The target was a DUF2642 domain-containing protein from Runella. The site lay mostly on its strands and took in some loop residues, mixing charged side chains with hydrophobic ones.

Target sequence: MGKRLIRVFQAQLSARTSELLNREINVVLKSDQTFFGRCLKIENQLLFLEDQRMHLHTLAFTQIDTVVYDQSATF

Starting antibody Fv: VH: QVQLQQSGPRLVRPSQTLSLTCAISGDSVSNTKRAWNWIRQSPSRGLEWLGYTLYTSRWDNDYAVSVKSRITVNPDTSRNQFTLQLNSVTPEDTALYYCARKIYGTDSEYWGQGTLVTVSS VL: QSALTQPASVSGSPGQSITISCTGTSSDIGRKLAVSWYQQHPDKAPKVLLYYIDDRASGVSSRFSGSKSGNTASLTISGLQAEDQADYHCSSESDDDKYVFGGGTKLTVL

Predicted complex (target, then binder):
Amino acid sequence: MGKRLIRVFQAQLSARTSELLNREINVVLKSDQTFFGRCLKIENQLLFLEDQRMHLHTLAFTQIDTVVYDQSATF
Amino acid sequence: QVQLQQSGPRLVRPSQTLSLTCAISGDSVSNTKRAWNWIRQSPSRGLEWLGYTLYTSRWDNDYAVSVKSRITVNPDTSRNQFTLQLNSVTPEDTALYYCARKIYGTDSEYWGQGTLVTVSS
Amino acid sequence: QSALTQPASVSGSPGQSITISCTGTSSDIGRKLAVSWYQQHPDKAPKVLLYYIDDRASGVSSRFSGSKSGNTASLTISGLQAEDQADYHCSSESDDDKYVFGGGTKLTVL
């Protein structure tokens, strides 16, 4: 089977936090900048992401266009 | 299961270079999602992170500001190990040195046994 | 001088709760998520207890909990037991270094 990509748009973030936590995600900003890493926490309209170089990123919901992740990575 | 085996000299004279090796079994230094760290511990300063090396699409390093001008952490894929090189040591560099693996995005930290290094004439 | 300030020692009786503080600045505690706590028994390497302020590492008892308020992170140990007697270290990310540590706290159980 191919990848199963799930998209979470900015307006959905507050309602869908539980599916993003502790998952590897792509965060696409409204500026078109993209971050990839593990979602560590979501608090106070901020998303905290650790990339694979172990750098921590704090991304405001207002900056985010879309979050994308691969659901097929689960068994 | 991972094991980290440290080796290197226990006594180093001032102004010389301290070199330590951390040999890895049960994992590979070139695996992604791992940071290969050096940390030291002394009575006067407690725990101090010194630096790490890691691999993604290339090798990358990061070092503590306090030692950045003197430190190098190098992977060695052929021997499956990584090394600490600290130049121009002084008695202030006397400490118990640890290597440690940190796995990205998890609580998984595995620490070596520690190597006590004395810097003295 | 350690980047983060911990009390040098704390003590408690079996069954009590104790709290160990870790105080820094906005650049290393206040604005940072990457606060961890380590337990270290004599002659052993440190072992992670908590990471990201309040997440317990695998196999760590729910008696250990973490919190942060302003520039101070806290480790609370409830139901104190004899085996909890150890050194406790906090760590965080700072603007300059990937990891900075507190000076350590020696916990004595009566």

Binder residues carry the prefix H: (heavy chain) or L: (light chain), and target residues carry none. Numbering runs sequentially along each chain. All structures and outcomes described here were predicted by computation, and none was tested experimentally. Each variant was compared with the template, the best design up to that point.

## Variant 1: L:Leu33

The first edit put asparagine in place of L:Leu33 in CDR-L1. The leucine's contacts were unknown, since the starting design could not be placed reliably on the target. The variant was expected to be a stronger binder and became the template. The asparagine lay against Phe48 and hydrogen-bonded to Thr58, a bond unavailable to a leucine side chain that probably helped seat the light chain.

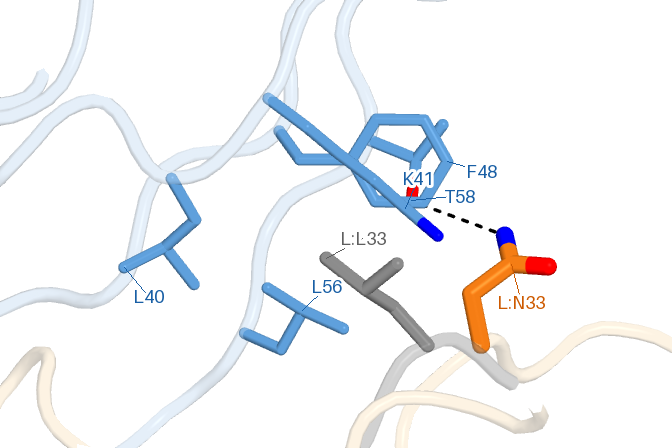
Asparagine (orange) in place of L:Leu33 (gray), with target residues including Phe48 and Thr58 in blue. Dashes in these pictures mark polar contacts in a single prediction; some don't hold up in repeat predictions, and the text doesn't count them.

## Variant 2: H:Leu54

Threonine went in place of H:Leu54, a CDR-H2 residue that rested against Arg53. A much weaker binder was expected. No reliable binding mode emerged, perhaps because the shorter, more polar side chain could not cover the arginine's hydrocarbon stem.

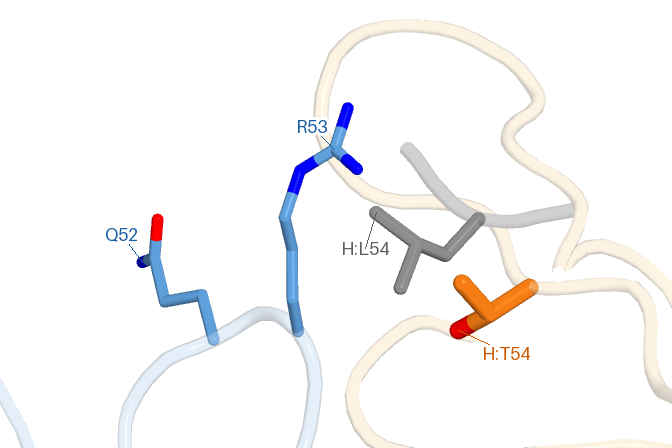
Threonine in place of H:Leu54, with Gln52 and Arg53.

## Variant 3: H:Tyr104

This variant had histidine in place of H:Tyr104 in CDR-H3. The tyrosine hydrogen-bonded to Glu24 and nestled among that residue, Gly37, Arg38, Glu50, Asp51, Gln52, Met54 and Phe75. The result was expected to be a weaker binder. Histidine touched only Glu50 and Leu56, and the hydrogen bonds from the H:Gly105 backbone to Arg38 and from L:Tyr52 to Glu50 disappeared. The smaller ring apparently underfilled the site and let the interface shift.

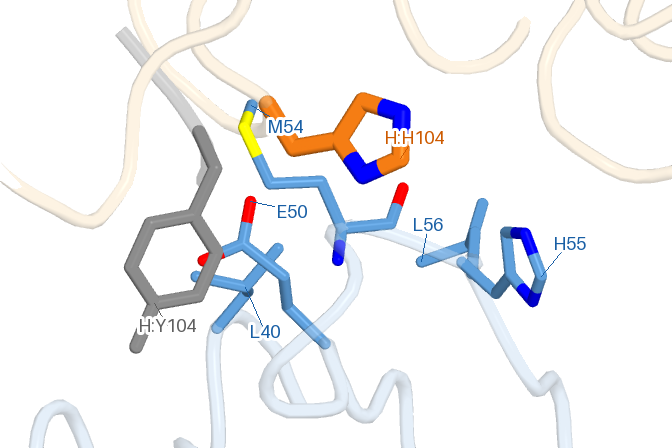
Histidine in place of H:Tyr104, with Glu50 and Leu56, the template superposed on the variant's pose.

## Variant 4: H:Lys33

Valine was tried in place of H:Lys33, which reached from CDR-H1 to form a salt bridge with Glu24 and lean on Phe75. The variant was expected to be a much weaker binder. It could not be positioned with confidence, plausibly because valine lacked both the charge and the reach for Glu24.

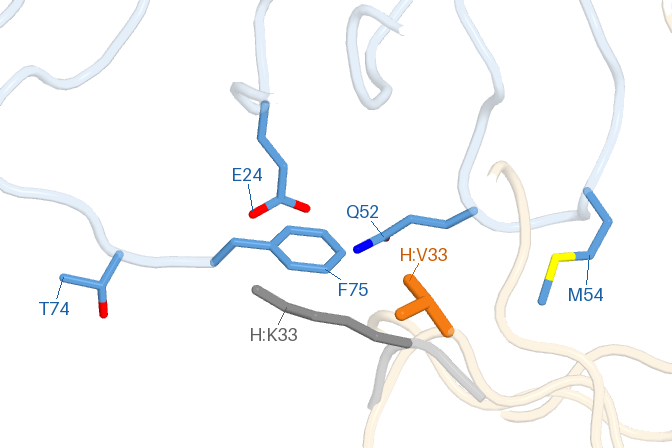
Valine in place of H:Lys33, overlaid on the template's pose, with Glu24 and Phe75.

## Variant 5: H:Thr56 and H:Tyr104

Phenylalanine went in place of both H:Thr56, which touched Gln52 from CDR-H2, and H:Tyr104, the extensively packed partner of Glu24. Together the edits were expected to give a much weaker binder. The pose became uncertain. Crowding near Gln52 or loss of the tyrosine hydroxyl could have been responsible, but the two were not separated.

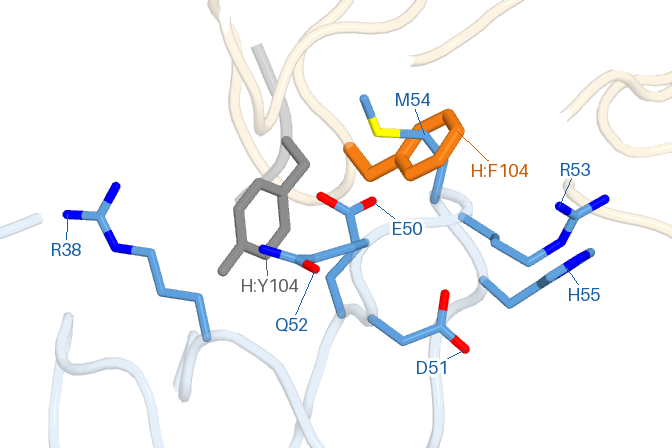
Phenylalanine in place of H:Tyr104, overlaid on the template's pose, with Arg38, Glu50 and Gln52.

## Variant 6: H:Tyr52 and H:Leu54

Two CDR-H2 edits put aspartate in place of H:Tyr52 and tyrosine in place of H:Leu54. The original tyrosine hydrogen-bonded to the backbone of Arg53, and the leucine lay against the same residue. The expectation was a much weaker binder. No dependable complex was modelled, and either edit might have spoiled the fit around Arg53.

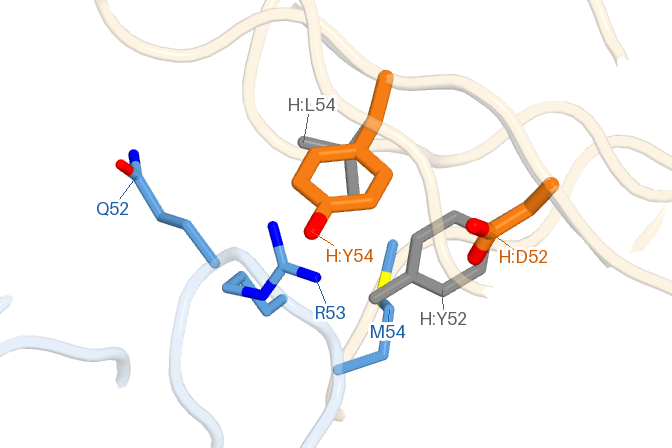
Aspartate in place of H:Tyr52 and tyrosine in place of H:Leu54, overlaid on the template's pose, with Arg53.

## Variant 7: H:Lys33

Aspartate stood in place of H:Lys33, the partner of Glu24 and Phe75. This variant was expected to be a weaker binder. Its placement was unresolved, and as with valine, loss of the salt bridge was a likely cause. The contacts did not explain why reversing the charge cost less than removing it.

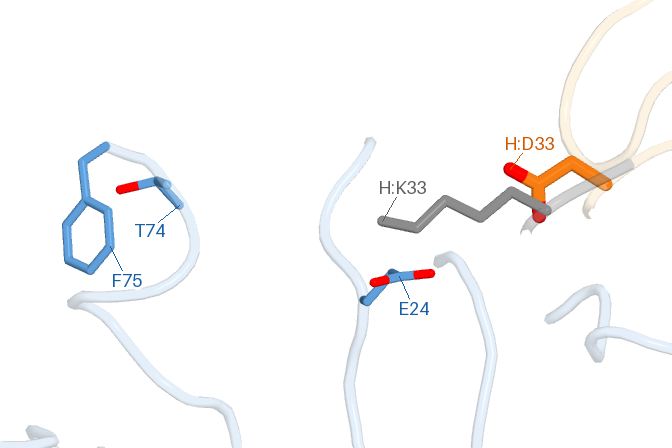
Aspartate in place of H:Lys33, with Glu24, Thr74 and Phe75.

## Variant 8: H:Tyr104

Arginine went in place of H:Tyr104, whose contacts included Glu24, Gly37, Arg38 and Phe75. A weaker binder was expected. Arginine formed salt bridges with Glu24 and Glu50 and hydrogen bonds to the backbones of Glu50 and Asp51. However, H:Lys33 lost Glu24 and Phe75 and sat near the like-charged Arg38, while H:Gly105 lost its bond to Arg38. The new ion pairs seemingly could not repay the lost ring packing and the disturbance to neighbours.

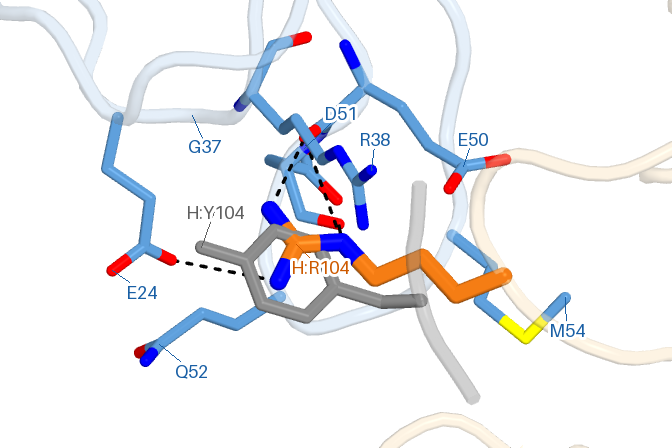
Arginine in place of H:Tyr104, with Glu24, Glu50 and Asp51.

## Variant 9: H:Tyr104

The edit was threonine in place of H:Tyr104, the ring lodged among Glu24, Arg38, Met54 and their neighbours. It was expected to make a weaker binder. Threonine touched and hydrogen-bonded to Glu50 alone, and H:Gly105 again lost Arg38. A small side chain probably could not span this part of the site.

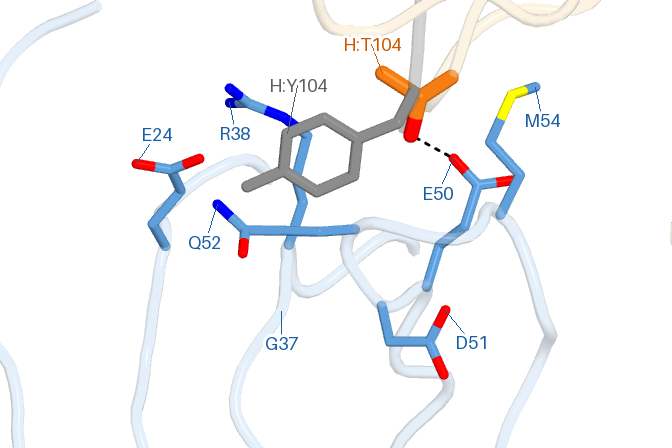
Threonine in place of H:Tyr104, with Glu24, Arg38 and Glu50.

## Variant 10: L:Lys98

Leucine was tried in place of L:Lys98 in CDR-L3, which touched Met54 and hydrogen-bonded to its backbone. The variant was expected to be a much stronger binder and became the template, retaining L:Asn33. Leucine gave up the hydrogen bond but lay against both Met54 and His55. Elsewhere, H:Tyr52 gained packing with Arg53 and Met54, and L:Tyr52 with Lys41. A nonpolar side chain probably suited the methionine's surroundings better than a charge did, letting both chains settle closer.

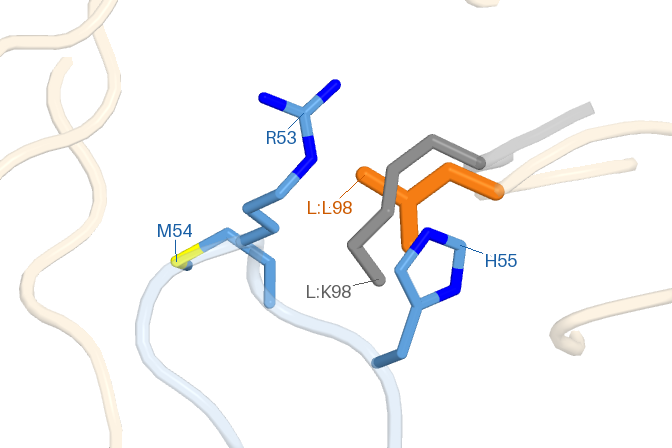
Leucine in place of L:Lys98, with Met54 and His55.

## Variant 11: L:Tyr51 and L:Asp55

This variant combined phenylalanine in place of L:Tyr51, a framework residue touching Leu40, with leucine in place of L:Asp55, a CDR-L2 residue that lay against Lys41 in a salt bridge. It was expected to be a stronger binder, and both edits entered the template. The new residues kept the packing with Leu40 and Lys41, although the salt bridge vanished and L:Tyr52 lost contact with Leu40. Less polar groups may have been cheaper to withdraw from water here, but neither edit could be credited alone.

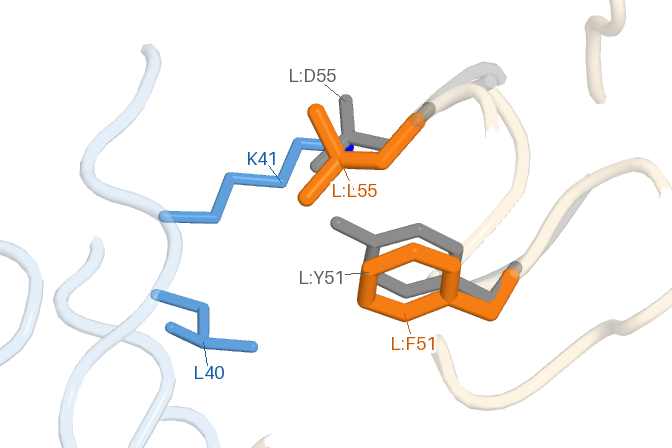
Phenylalanine in place of L:Tyr51 and leucine in place of L:Asp55, with Leu40 and Lys41.

## Variant 12: H:Lys33 and H:Gly105

Isoleucine went in place of H:Lys33, which engaged Glu24 and Phe75, and asparagine in place of H:Gly105, whose backbone bonded to Arg38 and Glu50 from CDR-H3. The pair was expected to yield a much weaker binder. No trustworthy pose resulted. Losing the lysine's charge probably hurt again, and a side chain at the glycine position may also have distorted the loop.

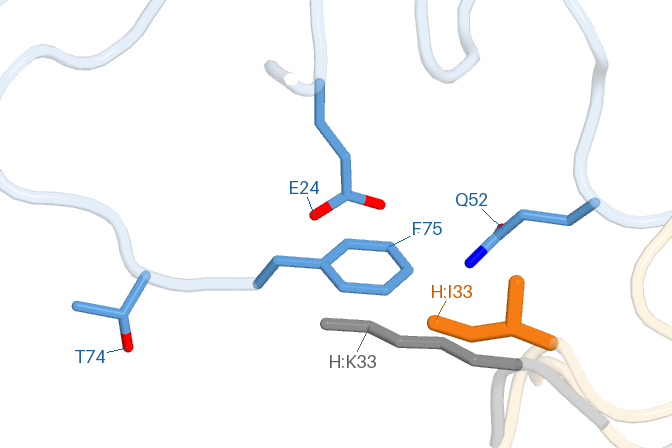
Isoleucine in place of H:Lys33, overlaid on the template's pose, with Glu24 and Phe75.

## Variant 13: H:Lys102

Leucine stood in place of H:Lys102, a CDR-H3 residue that only grazed Met54. A much weaker binder was expected. Leucine grazed Met54 too, while H:Tyr52 lost its packing with Arg53 and Met54 and L:Tyr52 regained Leu40. Direct contacts did not explain so large an effect, and the lysine may have supported the surrounding loops.

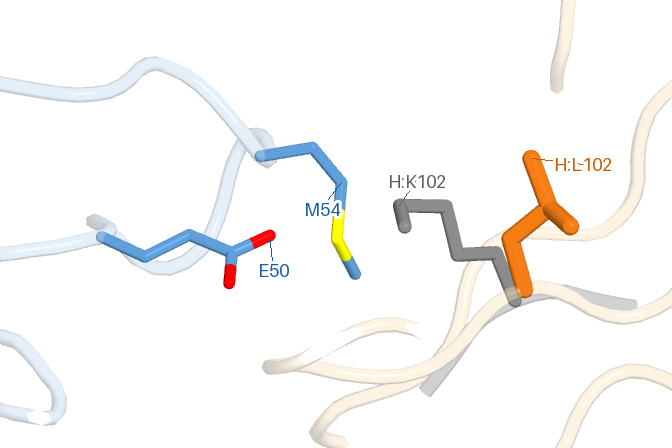
Leucine in place of H:Lys102, with Glu50 and Met54.

## Variant 14: H:Lys102

Glycine was put in place of H:Lys102, at its marginal contact with Met54. This variant was also expected to be a much weaker binder. Its position on the target was uncertain, consistent with a structural or electrostatic role for lysine that neither replacement could fill.

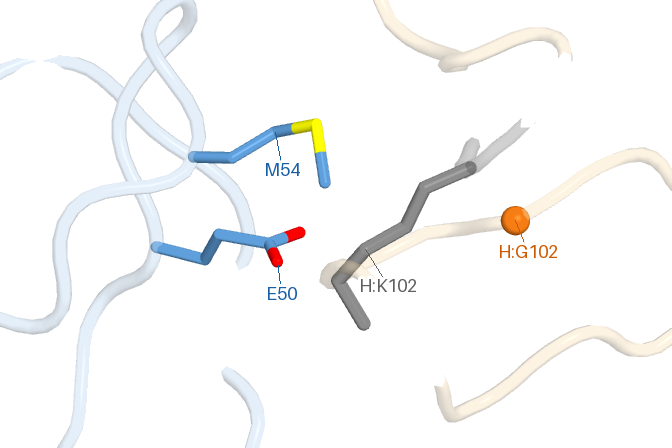
Glycine in place of H:Lys102, with Glu50 and Met54.

## Variant 15: H:Asp60

Glycine went in place of H:Asp60, a CDR-H2 residue that met Arg53 through packing and a salt bridge. The variant was expected to be a comparable binder, and the template was kept. Glycine scarcely reached Arg53, and H:Thr56 lost contact with Gln52. The salt bridge apparently contributed little overall, perhaps because water competed for both charges.

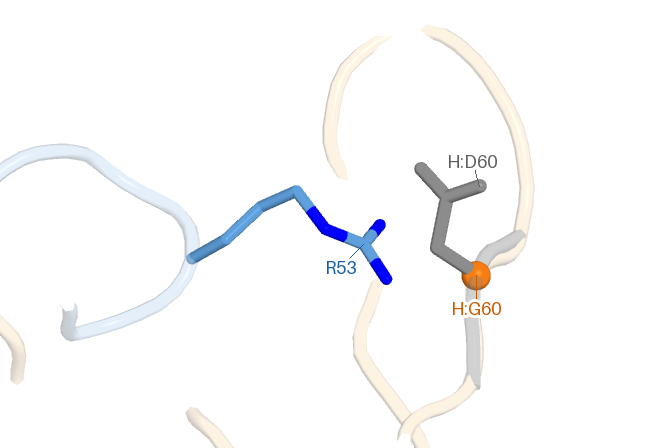
Glycine in place of H:Asp60, with Arg53.

## Variant 16: H:Ala35 and H:Lys102

Methionine in place of H:Ala35, in CDR-H1, accompanied leucine in place of H:Lys102. The alanine sat against Met54, which the lysine just brushed. The expected result was a much weaker binder, and no pose could be assigned reliably. Methionine may have crowded Met54, but the leucine edit had been very costly by itself, so methionine's share was unknown.

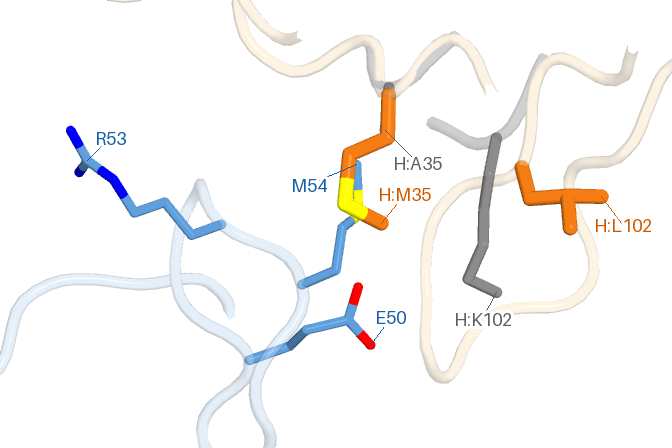
Methionine in place of H:Ala35 and leucine in place of H:Lys102, overlaid on the template's pose, with Glu50, Arg53 and Met54.

## What the predictions favoured

The best design was variant 11, carrying L:Asn33, L:Phe51, L:Leu55 and L:Leu98 with an unchanged heavy chain. Its interface was confidently modelled, and it was expected to be a much stronger binder than the start.

Final sequence: VH: QVQLQQSGPRLVRPSQTLSLTCAISGDSVSNTKRAWNWIRQSPSRGLEWLGYTLYTSRWDNDYAVSVKSRITVNPDTSRNQFTLQLNSVTPEDTALYYCARKIYGTDSEYWGQGTLVTVSS VL: QSALTQPASVSGSPGQSITISCTGTSSDIGRKNAVSWYQQHPDKAPKVLLFYIDLRASGVSSRFSGSKSGNTASLTISGLQAEDQADYHCSSESDDDLYVFGGGTKLTVL

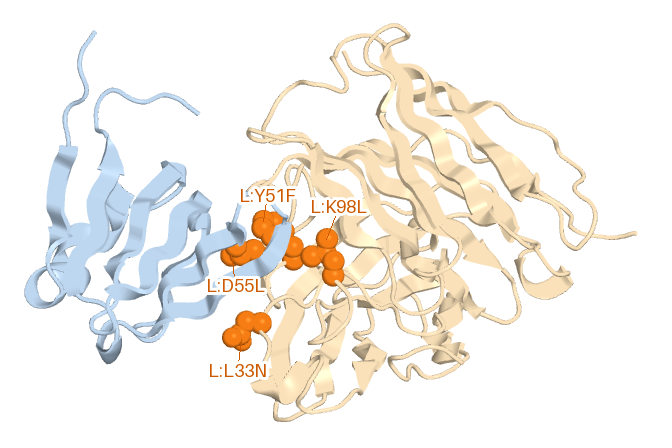
The final complex, with the target in pale blue, the binder in pale orange and side chains that differ from the start as orange spheres.

On the heavy chain, the predictions favoured a large, hydrogen-bonding aromatic ring at H:Tyr104 and a long, positive side chain at H:Lys33, both directed at Glu24 and Phe75. The H:Gly105 backbone held Arg38 and Glu50, while aromatic H:Tyr52 and hydrophobic H:Leu54 covered Arg53. H:Lys102 mattered despite its slight contact, whereas the salt bridge of H:Asp60 appeared dispensable.

On the light chain, they favoured a compact hydrogen-bonding partner for Thr58 at L:Asn33, a nonpolar side chain against Met54 and His55 at L:Leu98, and the nonpolar pair L:Phe51 and L:Leu55 over Leu40 and Lys41. They argued against exchanging H:Tyr104 for a smaller or charged residue, replacing H:Lys33 or H:Lys102 with residues lacking positive charge, shrinking H:Leu54 to a polar side chain, and adding salt bridges at the expense of existing packing.